Shaping a minibinder for Ta0052

A leucine sits among charged and polar side chains on a helical face of the DNA-binding protein Ta0052, a greasy spot in a site rich in arginine and glutamate. That face is the target for a 70-residue minibinder with three helices. Every structure and outcome here is computed from predictions of the interface, not measured.

Target sequence: MDDDEELERIRRQQLESMQRQAMQEQMREEQEKQREAERARRQQILRQILDPSARERLNNVRLVRPDLADNVENQLIQLASMGRINRMLSERDIIDILSKLTENKREPKIERRSK

Starting binder: SEEERRKRRLIREVGEKYGEPFAEFLRRVIEAKEDGYSQEKLERNTRVNARQQGFSPEEIAVIEEYLASN

Structure prediction before any mutation:
């Protein structure tokens, strides 16, 4: 067969590959914008219910244990959306929440004696 | 906003160069700074935490340069 047909097939395949990459890039960009917007909205909610000391504590947890921080944040945001948070939370409140989360994960080792 | 676009571009570029785990870590550092976490504490804690997670000195320098510039 002639080389012109093979060259045209290669050129078409390259063009289609470039178009696919461009569409994938646009889709990735849109997904990143969506995730960024959701994170920003969540942080705005948290700023309304956490004082600076609480935010610093939670950010420290987020740097070390992002999964634990996500759990705390999700619960706080849900409570706020239900109108159940009516005061600013402090660092002490975050520590208490973290303690309860770890306590629920481990059963207390309480030695109970019948008398 | 233009600041949000710059942040998104930075995170993406870092993810492409160093991998998604480092990009996610850098994003959390940026968000902590934006949320008022003390810069001095953030620099100290980030260096320790990044080393513990196995990030290279080059990656740590990226974070430190970000914090110094912002």
């Amino acid at each position: 067969m002639d080389d012109d047909e093979e060259l045209e097939r290669i050129r078409r395949q390259q063009l289609e590959s470039m178009q696919r990459q461009a569409m994938q890039e646009q889709m990735r960009e849109e997904q990143e914008k969506q995730r960024e917007a959701e994170r920003a909205r969540r942080q705005q909610i948290l700023r309304q219910i956490l004082d600076p000391s609480a935010r610093e504590r939670l950010n420290n947890v987020r740097l070390v244990r992002p999964d634990l921080a996500d759990n705390v944040e999700n619960q706080l945001i849900q409570l706020a959306s239900m109108g159940r948070i009516n005061r600013m939370l402090s660092e002490r409140d975050i520590i208490d929440i973290l303690s309860k989360l770890t306590e629920n994960k481990r059963e207390p080792k309480i030695e109970r004696r019948s008398k | 906003s233009e600041e949000e676009r710059r942040k998104r571009r930075l995170i993406r570029e870092v993810g492409e160069k160093y991998g998604e785990p480092f990009a996610e870590f850098l994003r959390r550092v940026i968000e902590a700074k934006e949320d008022g976490y003390s810069q001095e504490k953030l620099e100290r804690n980030t260096r320790v935490n990044a080393r513990q997670q196995g990030f290279s000195p080059e990656e740590i320098a990226v974070i430190e340069e970000y914090l110094a510039s912002n």

The binder's first helix faces the target's acidic stretch around Glu32 and Glu36. Its second meets target Arg39, Arg47, Arg55 and Arg62, while the following loop and third helix reach target Glu56, Asn60 and that leucine, Leu63. Each variant is built on, and compared with, the working design, meaning the best so far. Changes carry forward only when they improve on it.

Problem: Binder Gln53, in helix 3, hydrogen-bonds to the backbone of target Leu63. Can I order p.Gln53Leu without worrying about losing binding?

Solution: No, predicted binding drops sharply, and the binder has no reliable placement. Leucine's side chain cannot make that hydrogen bond, which probably explains the loss.

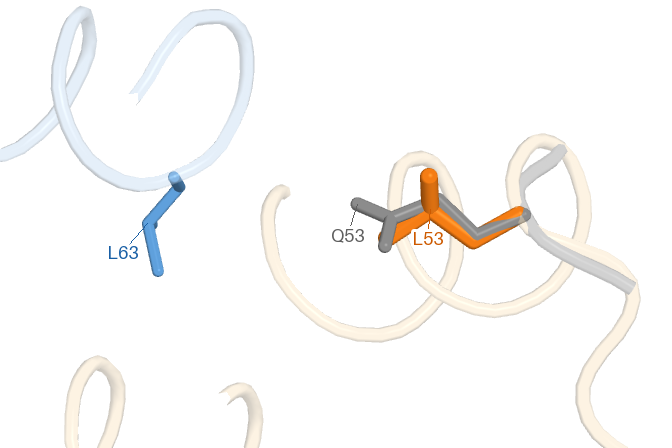
The change p.Gln53Leu near target Leu63, overlaid on the earlier pose, with the old side chain gray, the new one orange and target residues blue. Throughout, dashed lines are the polar contacts of just the one model drawn; the text follows the consensus of the predictions, so the two can differ.

Problem: In helix 2, binder Arg28 rests against target Arg62 and Pro66, and binder Glu31 forms a salt bridge with target Arg39. Does p.Arg28Lys + p.Glu31Gln make the binder less sticky?

Solution: Yes, far less sticky in the prediction, with its position uncertain. Lysine lacks arginine's flat tip and glutamine lacks glutamate's charge; either loss could matter.

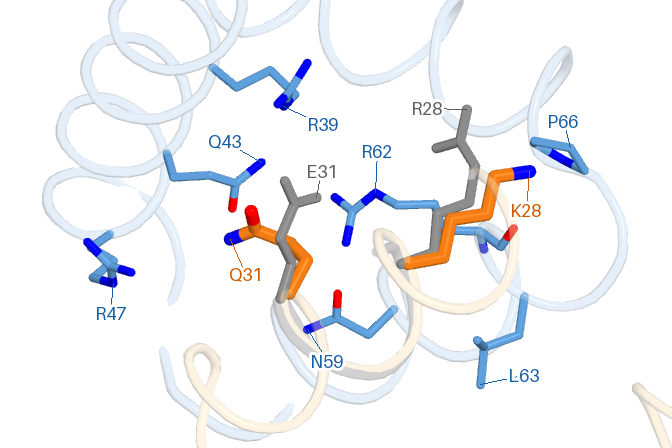
Overlay of p.Arg28Lys + p.Glu31Gln near target Arg39, Arg62 and Pro66.

Problem: Binder Arg8, in helix 1, lies along target Glu32, Lys33 and Glu36, pairing its charge with the last. How does p.Arg8Glu change affinity?

Solution: Predicted affinity falls steeply, and no dependable complex emerges. Reversing the charge likely turns attraction to these glutamates into repulsion.

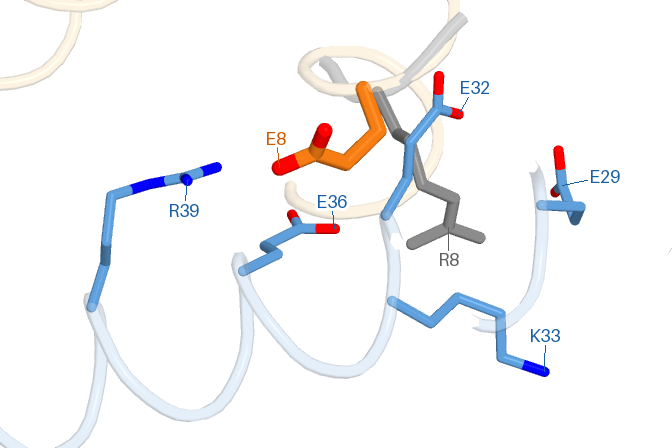
Overlay of p.Arg8Glu near target Glu32, Lys33 and Glu36.

Problem: Binder Phe25, in helix 2, only grazes target Leu63. Does p.Phe25Lys give better affinity than the working design has?

Solution: No, computed affinity is much poorer and the docking unclear. So faint a contact hardly explains this; perhaps the ring supports the binder's own fold.

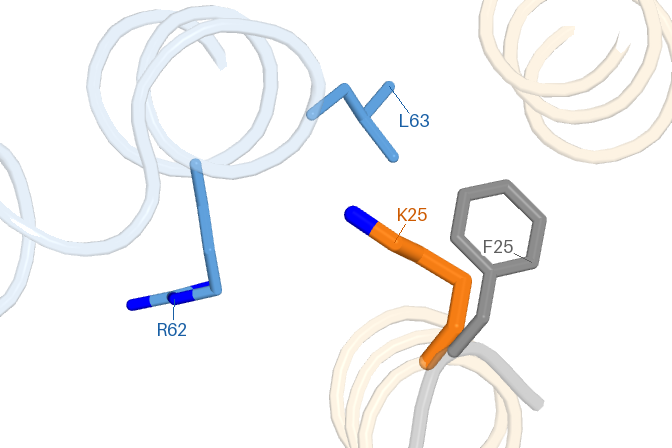
Close-up of p.Phe25Lys with target Arg62 and Leu63.

Problem: Binder Arg12, in helix 1, forms salt bridges with target Glu25 and Glu32, close to the target's like-charged Arg28. Can I order p.Arg12Trp without risking binding?

Solution: No, binding is expected to fall a long way, and the binder's position becomes doubtful. A bulky, neutral ring is probably a poor partner for this acidic patch.

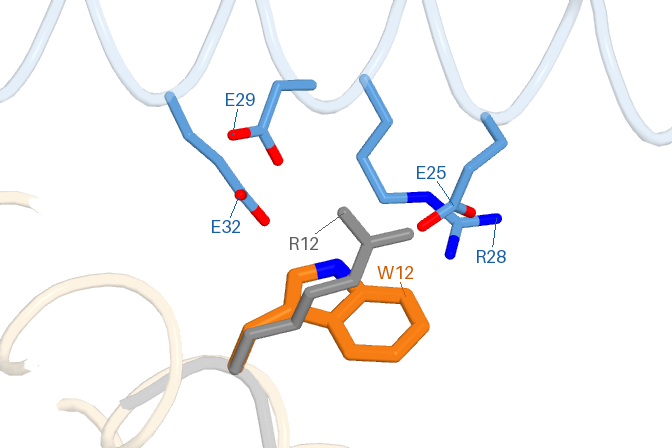
Overlay of p.Arg12Trp near target Glu25, Arg28 and Glu32.

Problem: Binder Gly15, in helix 1, has no lasting contact with the target. With p.Gly15Arg, does the binder become less sticky?

Solution: No, it is predicted to become stickier, and the change joins the working design. Binder Arg15 forms a salt bridge with target Glu32, and binder Asn45 gains a hydrogen bond to target Asn60. The new charge pair likely helps, and replacing flexible glycine may also steady the helix.

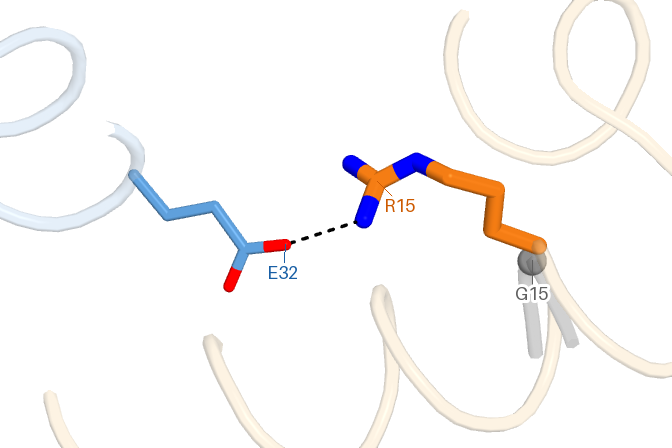
Close-up of p.Gly15Arg with target Glu32.

Problem: Binder Glu31 pairs with target Arg39, while binder Leu42, in helix 3, brushes target Leu63. How does p.Glu31Asp + p.Leu42Val change affinity?

Solution: It greatly lowers modelled affinity, leaving the arrangement unresolved. Aspartate keeps the charge with less reach, and valine suits helices less well than leucine. Either could be responsible.

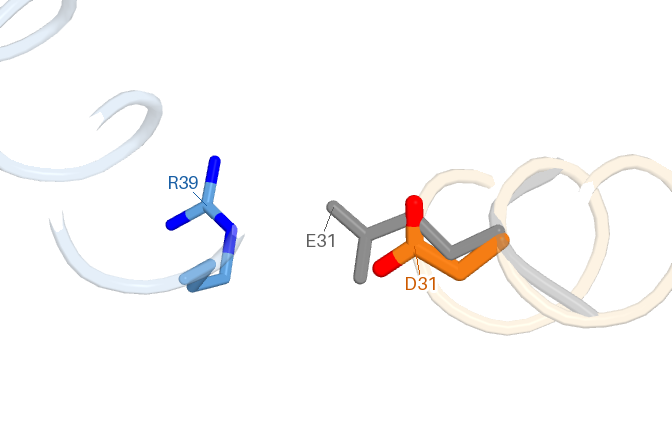
Overlay of p.Glu31Asp near target Arg39.

Problem: Binder Lys7, in helix 1, skims target Glu36, and binder Asn49, in helix 3, skims target Leu63 and Val64. Does p.Lys7Phe + p.Asn49Ser improve affinity?

Solution: No, predicted affinity is poorer. Binder Ser49 settles against target Leu63 and hydrogen-bonds to its backbone, but binder Phe7 finds no stable contact and binder Arg8 leaves target Lys33. Losses along helix 1 may outweigh the new bond.

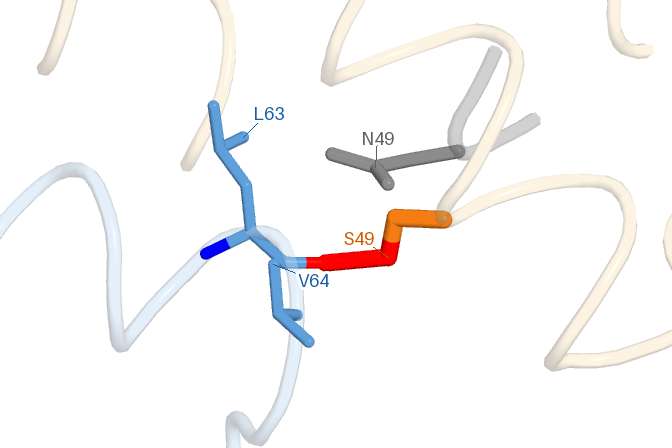
Close-up of p.Asn49Ser with target Leu63 and Val64.

Problem: Binder Ser38, in the loop, lightly touches target Glu56, as binder Leu42 does target Leu63. Can I order p.Ser38Leu + p.Leu42Lys and keep binding?

Solution: No, computed binding drops heavily, with no trustworthy fit. The light contacts explain little, though lysine may disturb hydrophobic packing within the binder.

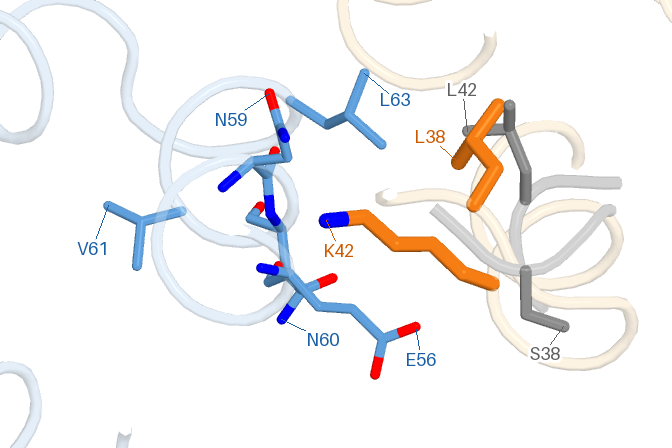
Overlay of p.Ser38Leu + p.Leu42Lys near target Glu56, Asn60 and Leu63.

Problem: Binder Arg12 now pairs with target Glu32, and binder Ala32, in helix 2, sits against target Asn59. Is the p.Arg12Lys + p.Ala32Lys variant less sticky?

Solution: Yes, much less by prediction, and its placement is unsure. Position 12 stays positive, so crowding at binder position 32 is a plausible cause, but this variant cannot separate the two.

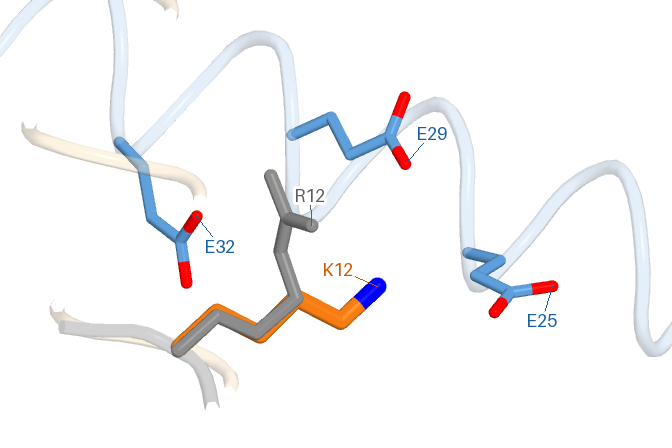
Overlay of p.Arg12Lys near target Glu25, Glu29 and Glu32.

Problem: Binder Thr46, in helix 3, just reaches target Leu63, whose backbone hydrogen-bonds with binder Gln53. What does p.Thr46Ala + p.Gln53Leu do to affinity?

Solution: Expected affinity plunges, and no clear complex forms. Since p.Gln53Leu does similar damage alone, this reveals little about position 46.

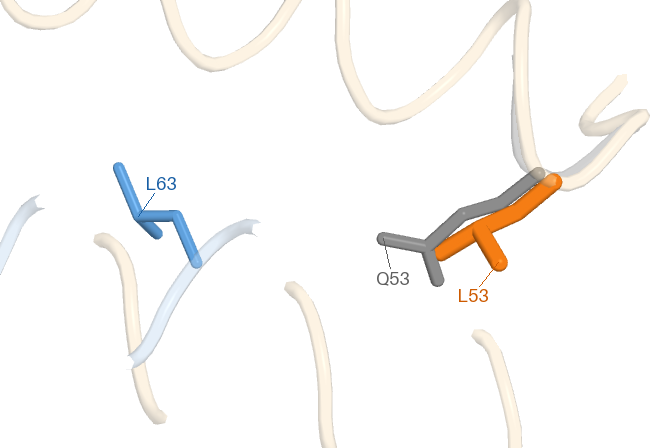
Overlay of p.Gln53Leu near target Leu63.

Problem: Binder Ala32 nestles against target Asn59. Does p.Ala32Gly give better affinity than the working design has?

Solution: No, modelled affinity is far poorer and the docking unreliable. Glycine removes alanine's methyl group and tends to loosen helices, so both contact and shape may suffer.

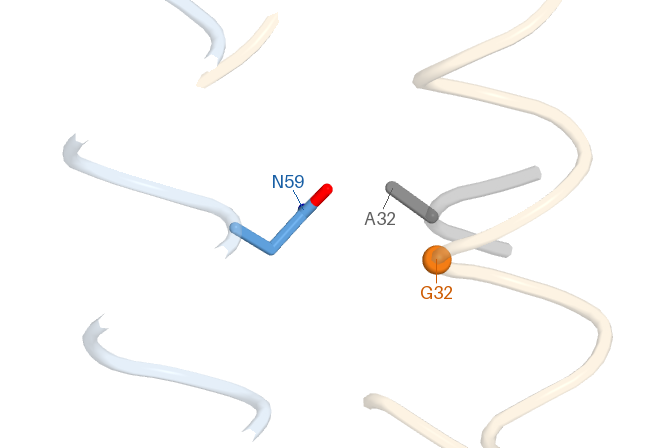
Close-up of p.Ala32Gly with target Asn59.

Problem: Binder Arg8 touches target Lys33 and pairs with target Glu36; binder Arg28 leans on target Arg62 and Pro66. Can I safely order p.Arg8Met + p.Arg28His?

Solution: No, predicted binding is much weaker, without a settled position. Methionine cannot form the salt bridge and histidine has less reach than arginine, so both may contribute.

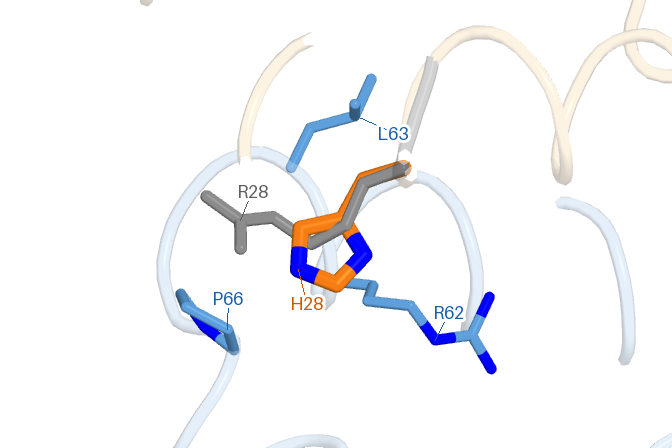
Overlay of p.Arg28His near target Arg62, Leu63 and Pro66.

Problem: Binder Lys7 and Leu42 make glancing contact with target Glu36 and Leu63, respectively. Does p.Lys7Arg + p.Leu42Met make the binder less sticky?

Solution: Yes, it is computed to be less sticky. Both contacts stay marginal. Elsewhere, binder Arg12 gains a salt bridge with target Glu29, while Tyr37, in the binder's loop, comes away from target Asn59. That lost packing may be the cost, though the cause is unclear.

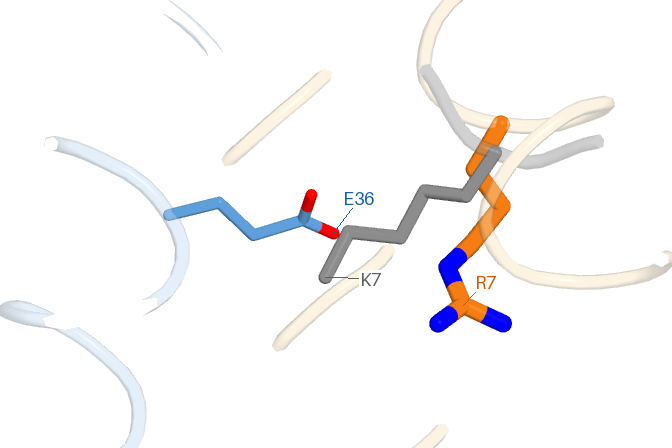
Close-up of p.Lys7Arg with target Glu36.

Problem: Binder Arg28 lies against target Arg62 and Pro66, and binder Glu31 bridges to target Arg39. How does p.Arg28Ile + p.Glu31Thr change affinity?

Solution: It sharply lowers predicted affinity, leaving no convincing arrangement. Both replacements are shorter, uncharged and branched near the backbone, which could cost contacts and destabilize helix 2.

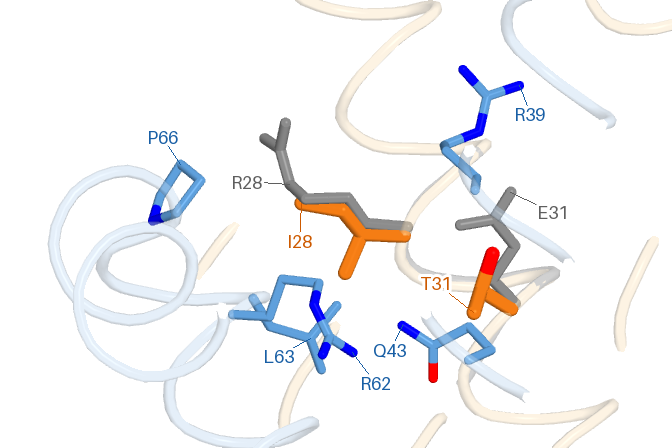
Overlay of p.Arg28Ile + p.Glu31Thr near target Arg39, Arg62 and Pro66.

Problem: Binder Arg28 meets target Arg62 and Pro66 through packing rather than charge pairing. Does p.Arg28Phe give better affinity?

Solution: No, computed affinity is far poorer, and the binder cannot be placed with confidence. This change isolates position 28 and suggests that a flat hydrophobic ring cannot stand in for arginine.

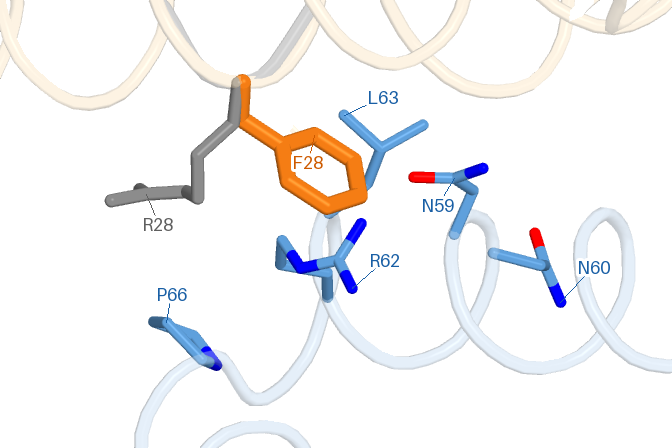
Overlay of p.Arg28Phe near target Arg62, Leu63 and Pro66.

Problem: Tyrosine puts a hydroxyl-bearing ring where binder Arg28 touches target Arg62 and Pro66. Can I order p.Arg28Tyr without losing binding?

Solution: No, a large loss is predicted, again with uncertain docking. Arginine's combination of a long, flexible stem and a flat, charged tip may be what every replacement here lacks.

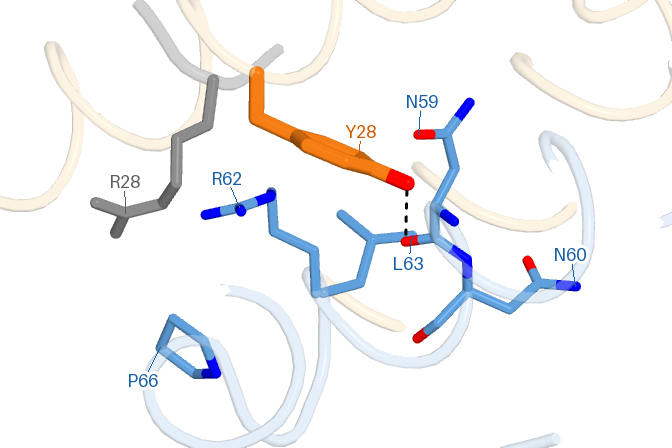
Close-up of p.Arg28Tyr with target Arg62, Leu63 and Pro66.

Problem: Binder Glu16, in helix 1, makes no consistent target contact, and binder Ser38 grazes target Glu56. With p.Glu16Arg + p.Ser38Asp, does the binder become less sticky?

Solution: No, it is modelled as stickier, and both changes enter the working design. Binder Asp38 hydrogen-bonds through its backbone to target Glu56, while binder Arg16 has no regular target partner. Aspartate may shape the loop, or arginine may attract the acidic stretch from a distance; neither can take sole credit.

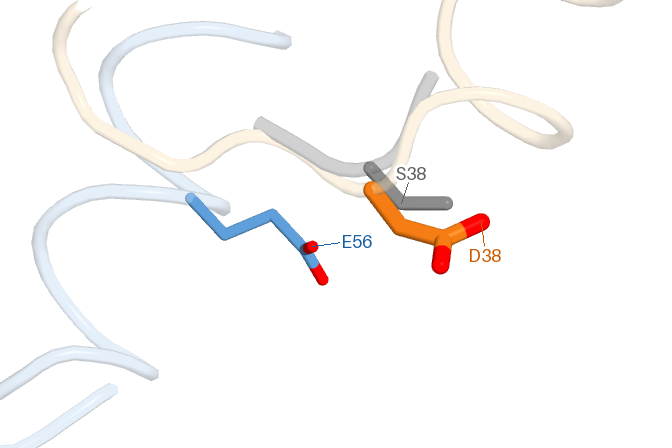
Close-up of p.Ser38Asp with target Glu56.

Problem: Binder Asp35, in helix 2, forms salt bridges with target Arg47 and Arg55 and a hydrogen bond to target Asn59. Binder Tyr37 covers target Glu56, Asn59 and Asn60, hydrogen-bonding to the last. How does p.Asp35Tyr + p.Tyr37Met change affinity?

Solution: Predicted affinity falls greatly, and the complex is poorly defined. The variant removes both the acid facing those arginines and the loop's ring and hydroxyl, and either loss could be enough.

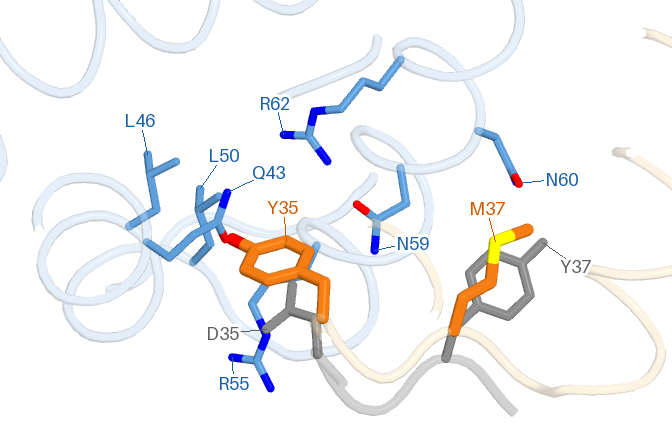
Close-up of p.Asp35Tyr + p.Tyr37Met with target Arg55, Asn59 and Asn60.

The best design overall carries p.Gly15Arg + p.Glu16Arg + p.Ser38Asp. It is predicted to be far better than the start, and its interface is modelled with confidence.

Final binder: SEEERRKRRLIREVRRKYGEPFAEFLRRVIEAKEDGYDQEKLERNTRVNARQQGFSPEEIAVIEEYLASN

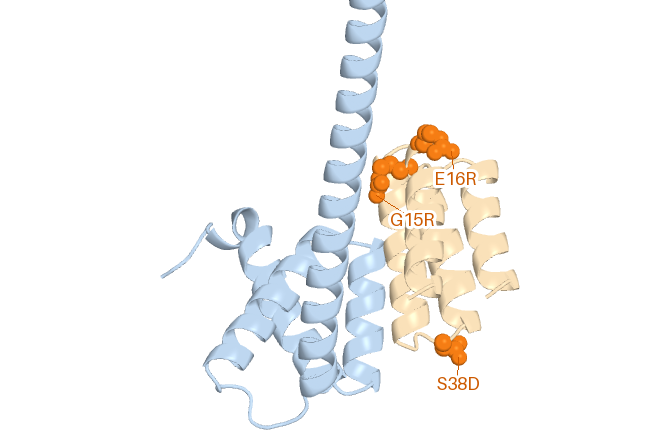
The whole final complex, with the target pale blue, the binder pale orange and side chains that differ from the start as orange spheres.

The predictions favor a binder that matches this target's charges patch by patch. On helix 1, that means arginines at binder positions 8 and 15, facing target Glu36 and Glu32. Binder Arg12 also looks worth keeping, although it is not among the final contacts. Helix 2 supplies acids, with binder Glu31 facing target Arg39 and binder Asp35 facing target Arg47 and Arg55. Its packing favors arginine at binder position 28, against target Arg62 and Pro66, and a small alanine at binder position 32, against target Asn59.

In the loop and helix 3, the favored design lays binder Tyr37 over target Glu56, Asn59 and Asn60. Binder Lys41 and the backbone of binder Asp38 engage target Glu56, and binder Asn45 bonds to target Asn60. Even at the target's greasy Leu63, the predictions prefer a backbone hydrogen bond from binder Gln53 to a leucine in its place. The evidence for binder positions 16, 31, 35, 37, 38 and 42 comes from paired changes, and that for 41 and 45 from contacts alone.

The predictions argue against an acid at binder position 8, aromatic rings at 12 or 28, and glycine at 32. They also favor leaving binder Phe25 and Leu42 alone, since a residue that hardly meets the target may still hold the binder in shape.